# Mutating a nanobody against a DUF1320 protein

The target is a DUF1320 domain-containing protein from Thiotrichaceae.

Target sequence: MSYTSKDEIISFYDAAEMEDVTDAHINLIINQTDELINSYLAPTGRYLLPLDPVPNLIKTIATDIARWEVVSDGRIYDELRLKGLETRYNNGLKLLQAINAGTLSLNGHEQSNAIISYVSPARIFTQETLESF

Starting nanobody, numbered sequentially rather than by an antibody scheme: QVQLQESGGGLVQPGGSLRLSCAASGDTSNIKRVGWYRQAPGHQRELVAVKSSNLPPGYTESVKGRFTISRDNARKMVYLQMNSLKPEDTAVYYCNARAIRRIAGYIKFEHYWGQGTQVTVSS

Computed backbone of the complex, before any changes:
């Protein structure tokens, strides 16, 4: 499972900018991006990784990180356009840092098992006992 | 403006280890990405390992867990530690660097290659 895709990455660029980019390298960047994102999420203990389904925020962050990384495969770019992409990359990292710190949550994607482990002896037998927490 | 010089290749038995080194000289301050590629006879050059400031090290699947890329910016060195070598790893290994240069409203990436170092894994 991948947080972004080749099509999402290359849609930022024109064909001339992507002339020297290979599928093998794009796939590597996708995997590296997944690893980076998971490295921010895993220490929280709050998420089953890899995230599935992929939250829209994570897909956006992964796409921006991967787009910024693939820049080095090309040759020449308009500076203002790349500055915009760099800004999105940096904002994505700030969001990941906030998730890592617990100040931002991926609502609806947290592991219920962490809560279950505090109360799990009763969970198997009644739902109302679990809801009283 | 960047020159790359590989060393550390050689003949090794299967299961052995080698450490490749790549010395960078010239204007190295703008290098944003370093990597190792390899080319076996009759094959296209393929990516082996890559390290940028943006992402964790990346490895092609066939070497993951066996090879480690590292970079020492103070010494201007890039390394590839190769463990558990297999005959399929036999190739010429090339160091690669990609550096940024700003030109009047544009950003250019310049790609630099070393001359290559031969790695031969045979029983």
């Amino acid at each position: 499972m991948s947080y972004t895709s080749k099509d999402e990455i290359i849609s930022f660029y024109d064909a001339a900018e992507m002339e020297d980019v290979t599928d093998a390298h794009i796939n590597l960047i996708i995997n590296q991006t997944d690893e980076l994102i998971n490295s921010y999420l895993a220490p929280t203990g709050r998420y089953l990784l890899p995230l599935d389904p992929v939250p829209n925020l994570i897909k956006t962050i992964a796409t921006d990180i991967a787009r910024w990384e693939v820049v080095s495969d090309g040759r020449i770019y308009d500076e203002l356009r790349l500055k915009g992409l760099e800004t999105r990359y940096n904002n994505g990292l700030k969001l990941l840092q906030a998730i890592n710190a617990g100040t931002l949550s991926l609502n609806g994607h947290e592991q219920s098992n962490a809560i279950i482990s505090y109360v799990s002896p009763a969970r198997i037998f009644t739902q109302e006992t679990l809801e009283s927490f | 403006q960047v020159q790359l010089q590989e060393s550390g290749g050689g003949l090794v038995q299967p299961g052995g280890s080698l450490r490749l080194s790549c010395a960078a000289s010239g204007d190295t301050s703008n290098i944003k990405r370093v990597g190792w590629y390899r080319q076996a006879p009759g094959h296209q050059r393929e990516l082996v390992a890559v390290k940028s400031s943006n992402l964790p090290p990346g490895y092609t699947e066939s070497v993951k867990g066996r090879f480690t890329i590292s970079r020492d910016n103070a010494r201007k060195m890039v390394y590839l530690q190769m463990n558990s070598l297999k005959p399929e790893d036999t190739a010429v290994y090339y160091c690669n660097a990609r550096a940024i240069r700003r030109i009047a409203g544009y950003i250019k990436f310049e790609h630099y290659w070393g001359q290559g170092t031969q790695v031969t894994v045979s029983s």

All structures and effects here come from computation, not experiment.

## Tyr106 to Leu and Ile107 to Val

In the binder's CDR3, Tyr106 rests on target Ile76, Tyr77 and Asp78, while Ile107 pairs backbones with Tyr77 and touches Glu79 and Leu82. True or false: with Leu106 and Val107, predicted binding falls below that of the starting sequence.

False; predicted binding improves, and this design becomes the parent sequence, the one to beat. Val107 keeps isoleucine's contacts, Leu106 touches only Ile76, and binder Lys108 now meets Ile76 too. Smaller side chains may fit this strand better, but neither mutation can be credited alone.

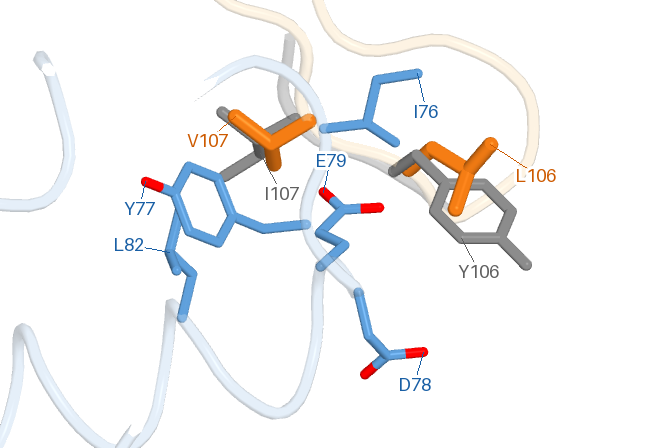
Tyr106 to Leu and Ile107 to Val beside target Ile76 to Glu79 and Leu82, with old side chains gray, new ones orange and target residues blue. Only one of the repeated predictions is pictured each time, with dashes for its possible hydrogen bonds; the text goes by what most predictions agree on, which may be fewer bonds.

## Arg102 to Tyr

CDR3's Arg102 forms a salt bridge with target Glu79. Would one anticipate weaker predicted binding with tyrosine?

No, better binding is predicted, and the mutation joins the parent sequence. Tyr102 packs against Glu79, and binder Arg98 settles against target Ser72. The salt bridge may have been worth little, as is common when water competes.

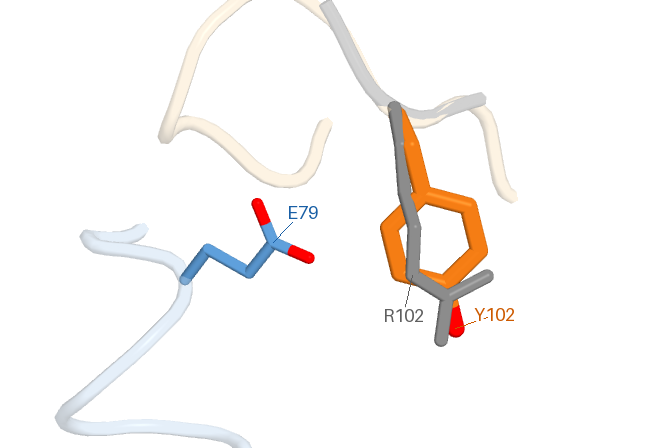
Arg102 to Tyr beside target Glu79.

## Phe109 to Trp

Phe109 in CDR3 nestles against target Val71, Ser72 and Tyr77, and pairs backbones with Arg75. Is predicted binding weaker or stronger with tryptophan?

Much weaker, by prediction, so Phe109 stays. No reliable bound arrangement emerges; the larger ring probably overfills the site.

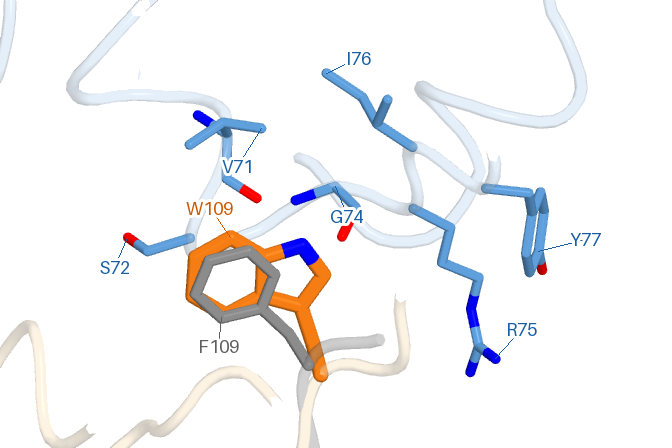
Phe109 to Trp near target Val71, Ser72, Arg75 and Tyr77.

## Lys108 to Tyr

CDR3's Lys108 leans on target Ile76. True or false: tyrosine here lowers predicted binding.

True, sharply, and lysine is retained. Tyr108 still touches Ile76, while distant contacts shift, including the loss of binder Leu55's contact with target Ile65. The local contacts do not explain so large a drop.

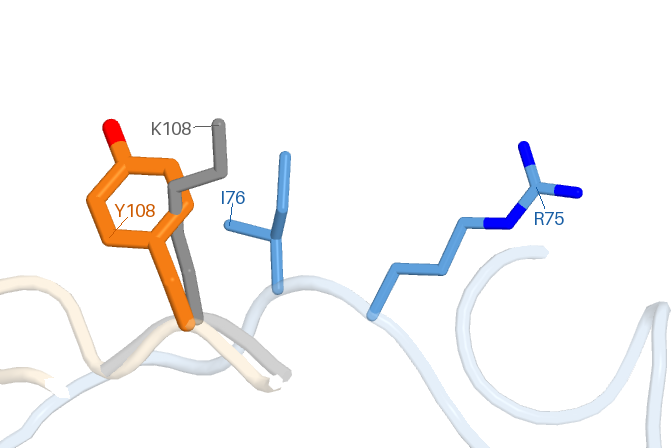
Lys108 to Tyr beside target Arg75 and Ile76.

## Leu55 to Tyr

Leu55 in CDR2 lies against the target's helices at Gln32, Leu36, Ile65 and Glu69. Is a tyrosine variant expected to bind less well?

Yes, far weaker binding is predicted, and the mutation is dropped. The binder has no convincing placement, suggesting that this partly hydrophobic site cannot take a long, polar-tipped ring.

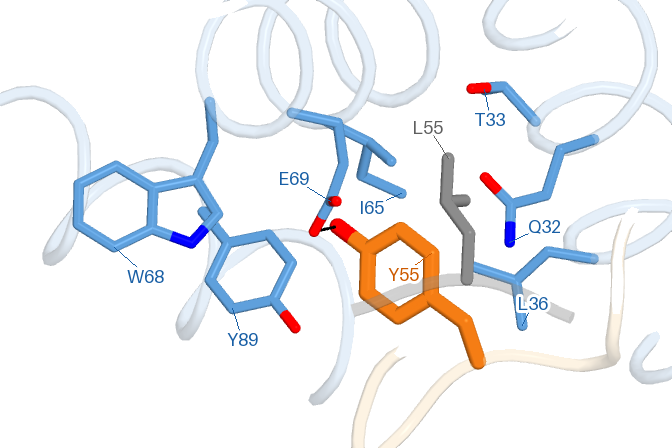
Leu55 to Tyr among target Gln32, Leu36, Ile65 and Glu69.

## Arg98 to Gln

CDR3's Arg98 touches target Ser72, hydrogen-bonds to its backbone and forms a salt bridge with Asp73. Does glutamine make computed binding weaker or stronger?

Far weaker, as modelled, so arginine remains. Gln98 only grazes those residues, and a new salt bridge from binder Lys32 to target Glu69 does not compensate. Both reach and positive charge probably matter here.

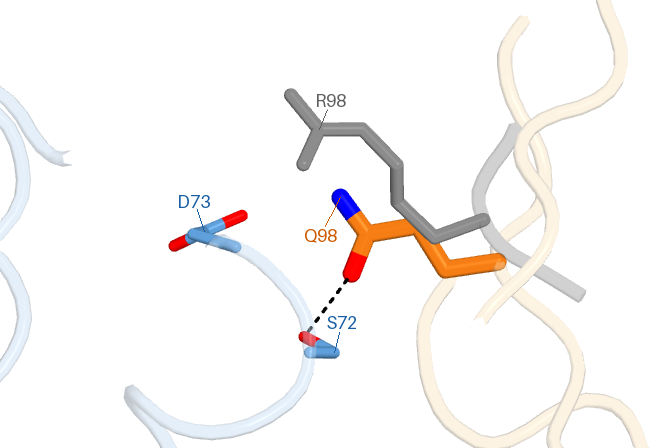
Arg98 to Gln beside target Ser72 and Asp73.

## Leu55 to Lys

The parent sequence still has Leu55 against target Gln32, Leu36, Ile65 and Glu69. True or false: with lysine, the binder is predicted to bind less well.

True, by a wide margin, and leucine stays. Again the complex cannot be placed with confidence. Despite the nearby Glu69, the site seems to favor a compact, nonpolar side chain.

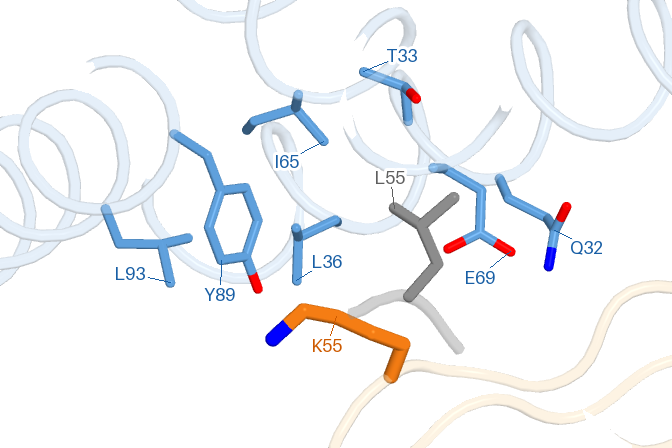
Leu55 to Lys, overlaid on the parent sequence's pose, near target Gln32, Leu36, Ile65 and Glu69.

## Ser52 to Thr and His111 to Leu

CDR2's Ser52 hydrogen-bonds to target Glu69. CDR3's His111 hydrogen-bonds to the target's Gly74 backbone and to Arg75, against which it also packs. Would one anticipate weaker modelled binding from these mutations together?

Yes, much weaker binding is predicted, and neither is kept. Thr52 preserves the bond to Glu69, but Leu111 makes no lasting contact. Losing histidine's polar grip is a plausible cause, although threonine may contribute.

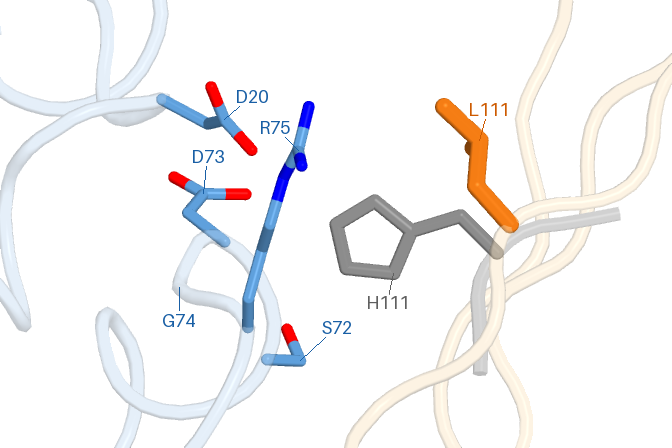
His111 to Leu near target Asp73, Gly74 and Arg75.

## Pro57 to Leu

Pro57 in CDR2 only brushes target Gln32. Is the leucine variant predicted to be a weaker or stronger binder?

Predicted binding is far weaker, so proline remains. Leu57 merely skims Gln32 and Glu35, while binder Leu55 loses target Ile65. Proline's rigid backbone may hold its neighbors in position.

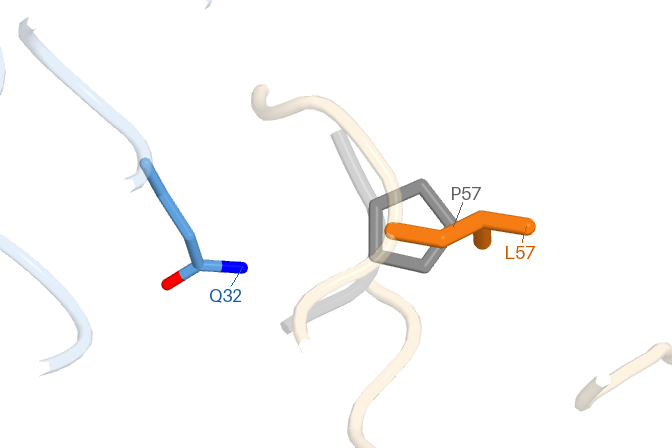
Pro57 to Leu beside target Gln32.

## Phe109 to Gly

Phe109 sets its ring against target Val71, Ser72 and Tyr77. True or false: glycine here weakens modelled binding.

True, greatly, and the mutation is discarded. The backbone bond to target Arg75 survives, but the side-chain packing vanishes. Taken with tryptophan, this suggests a site that needs filling without crowding.

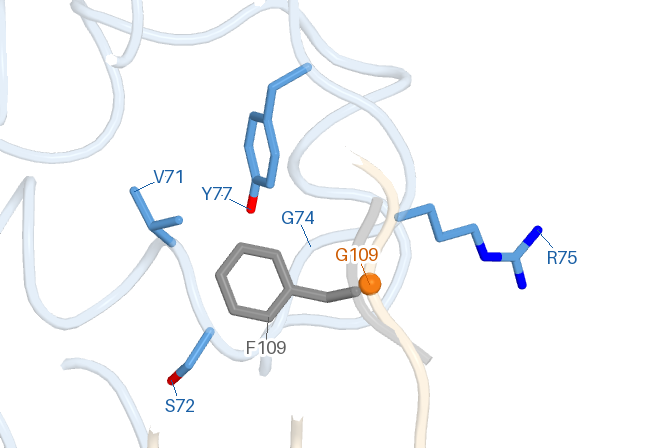
Phe109 to Gly near target Val71, Ser72, Arg75 and Tyr77.

## Ser52 to Lys

Ser52 offers a hydrogen bond to target Glu69. Is a lysine variant expected to bind less well?

Yes, weaker binding is predicted, and serine stays. Lys52 reaches Glu69's backbone and forms a salt bridge with Asp73, but binder Arg33 loses its hydrogen bond to target Ser72. Another long, positive side chain may crowd a patch already served by Arg33 and Arg98.

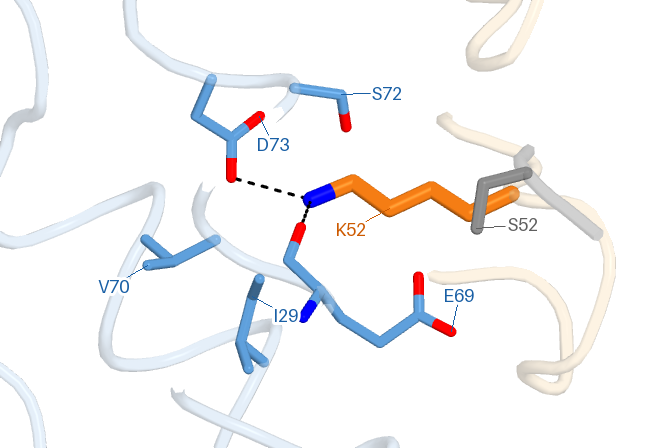
Ser52 to Lys near target Glu69, Ser72 and Asp73.

## Leu106 to Phe

Leu106 rests on target Ile76. Is modelled binding weaker or stronger with phenylalanine?

Weaker, as computed, so leucine is kept. Phe106 reaches no new partner, and contacts with target Ile65, Ser72 and Arg75 slip elsewhere. A ring may fit less comfortably here, consistent with the earlier gain when Tyr106 was replaced alongside Ile107.

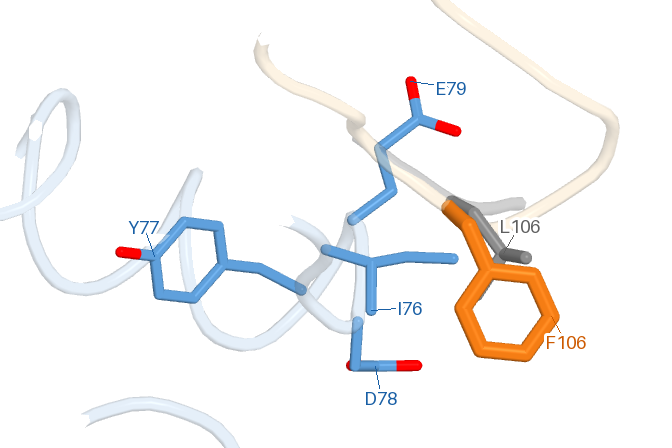
Leu106 to Phe beside target Ile76 to Glu79.

## Val107 to Glu and His111 to Lys

Val107 pairs backbones with target Tyr77 and touches Glu79 and Leu82; His111 holds target Gly74 and Arg75. True or false: Glu107 with Lys111 reduces predicted binding.

True, severely, and both are dropped. No dependable complex emerges. Each mutation could bring like charges together, Glu107 with Glu79 and Lys111 with Arg75, but their effects cannot be separated.

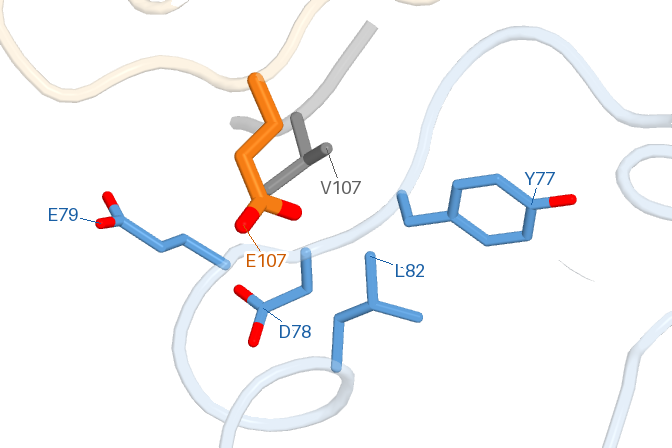
Val107 to Glu, overlaid on the parent sequence's pose, near target Tyr77, Glu79 and Leu82.

## Arg33 to Lys

In CDR1, Arg33 packs against and hydrogen-bonds to target His25 and Ser72, and forms a salt bridge with Asp73. Would one anticipate weaker predicted binding with lysine?

No, stronger binding is predicted, and this becomes the parent sequence. Lys33 keeps Ser72 and Asp73, adding a salt bridge to Glu69 and a hydrogen bond to its backbone. His25 now bonds to the binder's framework Tyr37. Lysine's compact charged tip probably fits better between the acidic residues.

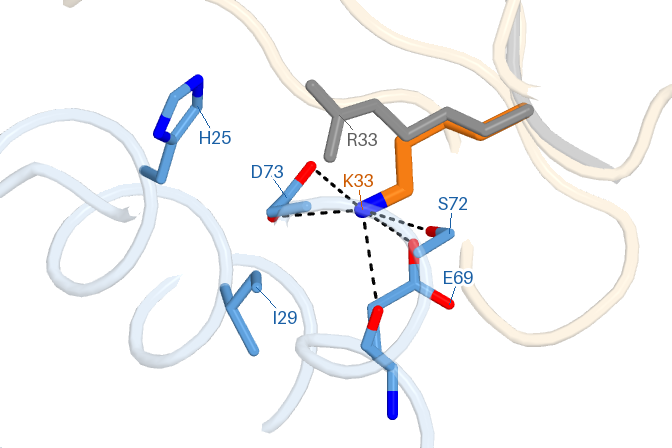
Arg33 to Lys among target His25, Glu69, Ser72 and Asp73.

## Phe109 to Gln

In the new parent sequence, Phe109 still packs against target Val71, Ser72 and Tyr77. Is computed binding weaker or stronger with glutamine?

Weaker, by prediction, so phenylalanine stays. Gln109 keeps the backbone pairing with Arg75, hydrogen-bonds to Val71's backbone and touches Ser72, Gly74 and Arg75, but loses Tyr77. Polar contacts apparently replace the ring's packing only in part.

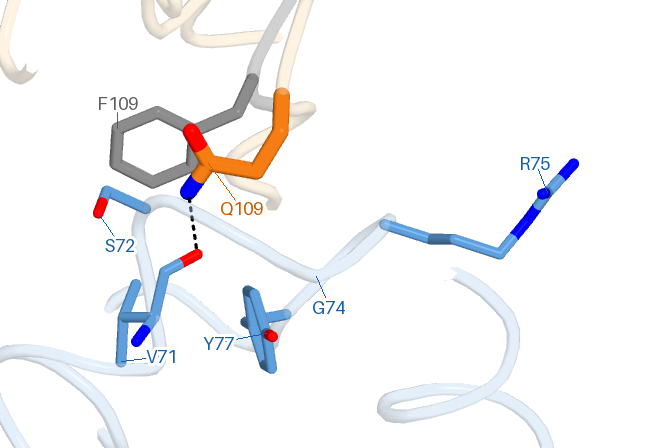
Phe109 to Gln near target Val71, Ser72, Gly74, Arg75 and Tyr77.

## The resulting design

The best design carries Arg33 to Lys, Arg102 to Tyr, Tyr106 to Leu and Ile107 to Val. It is predicted to bind far better than the starting nanobody, with a confidently modelled interface.

Its sequence: QVQLQESGGGLVQPGGSLRLSCAASGDTSNIKKVGWYRQAPGHQRELVAVKSSNLPPGYTESVKGRFTISRDNARKMVYLQMNSLKPEDTAVYYCNARAIRYIAGLVKFEHYWGQGTQVTVSS

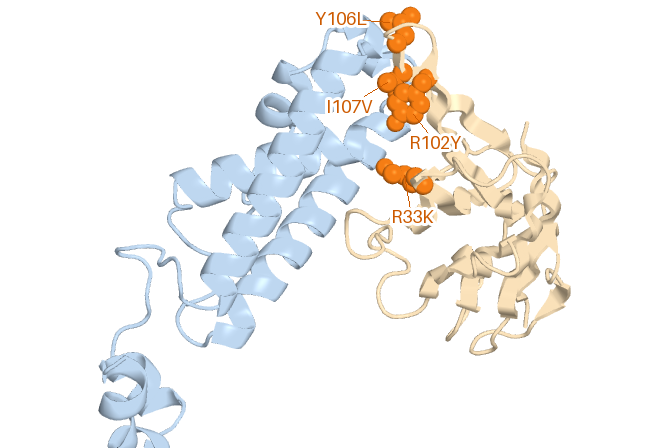
The final complex, with the target pale blue, the binder pale orange and the mutated side chains as orange spheres.

## What this target wants

At the target's acidic Glu69 and Asp73, the predictions favor positive charge from binder Lys33 and Arg98, with small, polar Ser52 alongside. Against the helices at Leu36 and Ile65, they favor nonpolar Leu55, with rigid Pro57 nearby.

Along the target's Gly74 to Glu79 stretch, they favor CDR3 backbone pairing, modest aliphatic side chains at 106 and 107, tyrosine at 102 and lysine at 108. Phe109 suits the site at Val71 and Tyr77 better than the larger, smaller or polar alternatives tried. Histidine seems worth keeping at 111, although it was never mutated alone.

The predictions argue against rings at 55, 106 and 108, lysine at 52 or 55, and removing Arg98's charge. They also caution that a new salt bridge need not improve a design.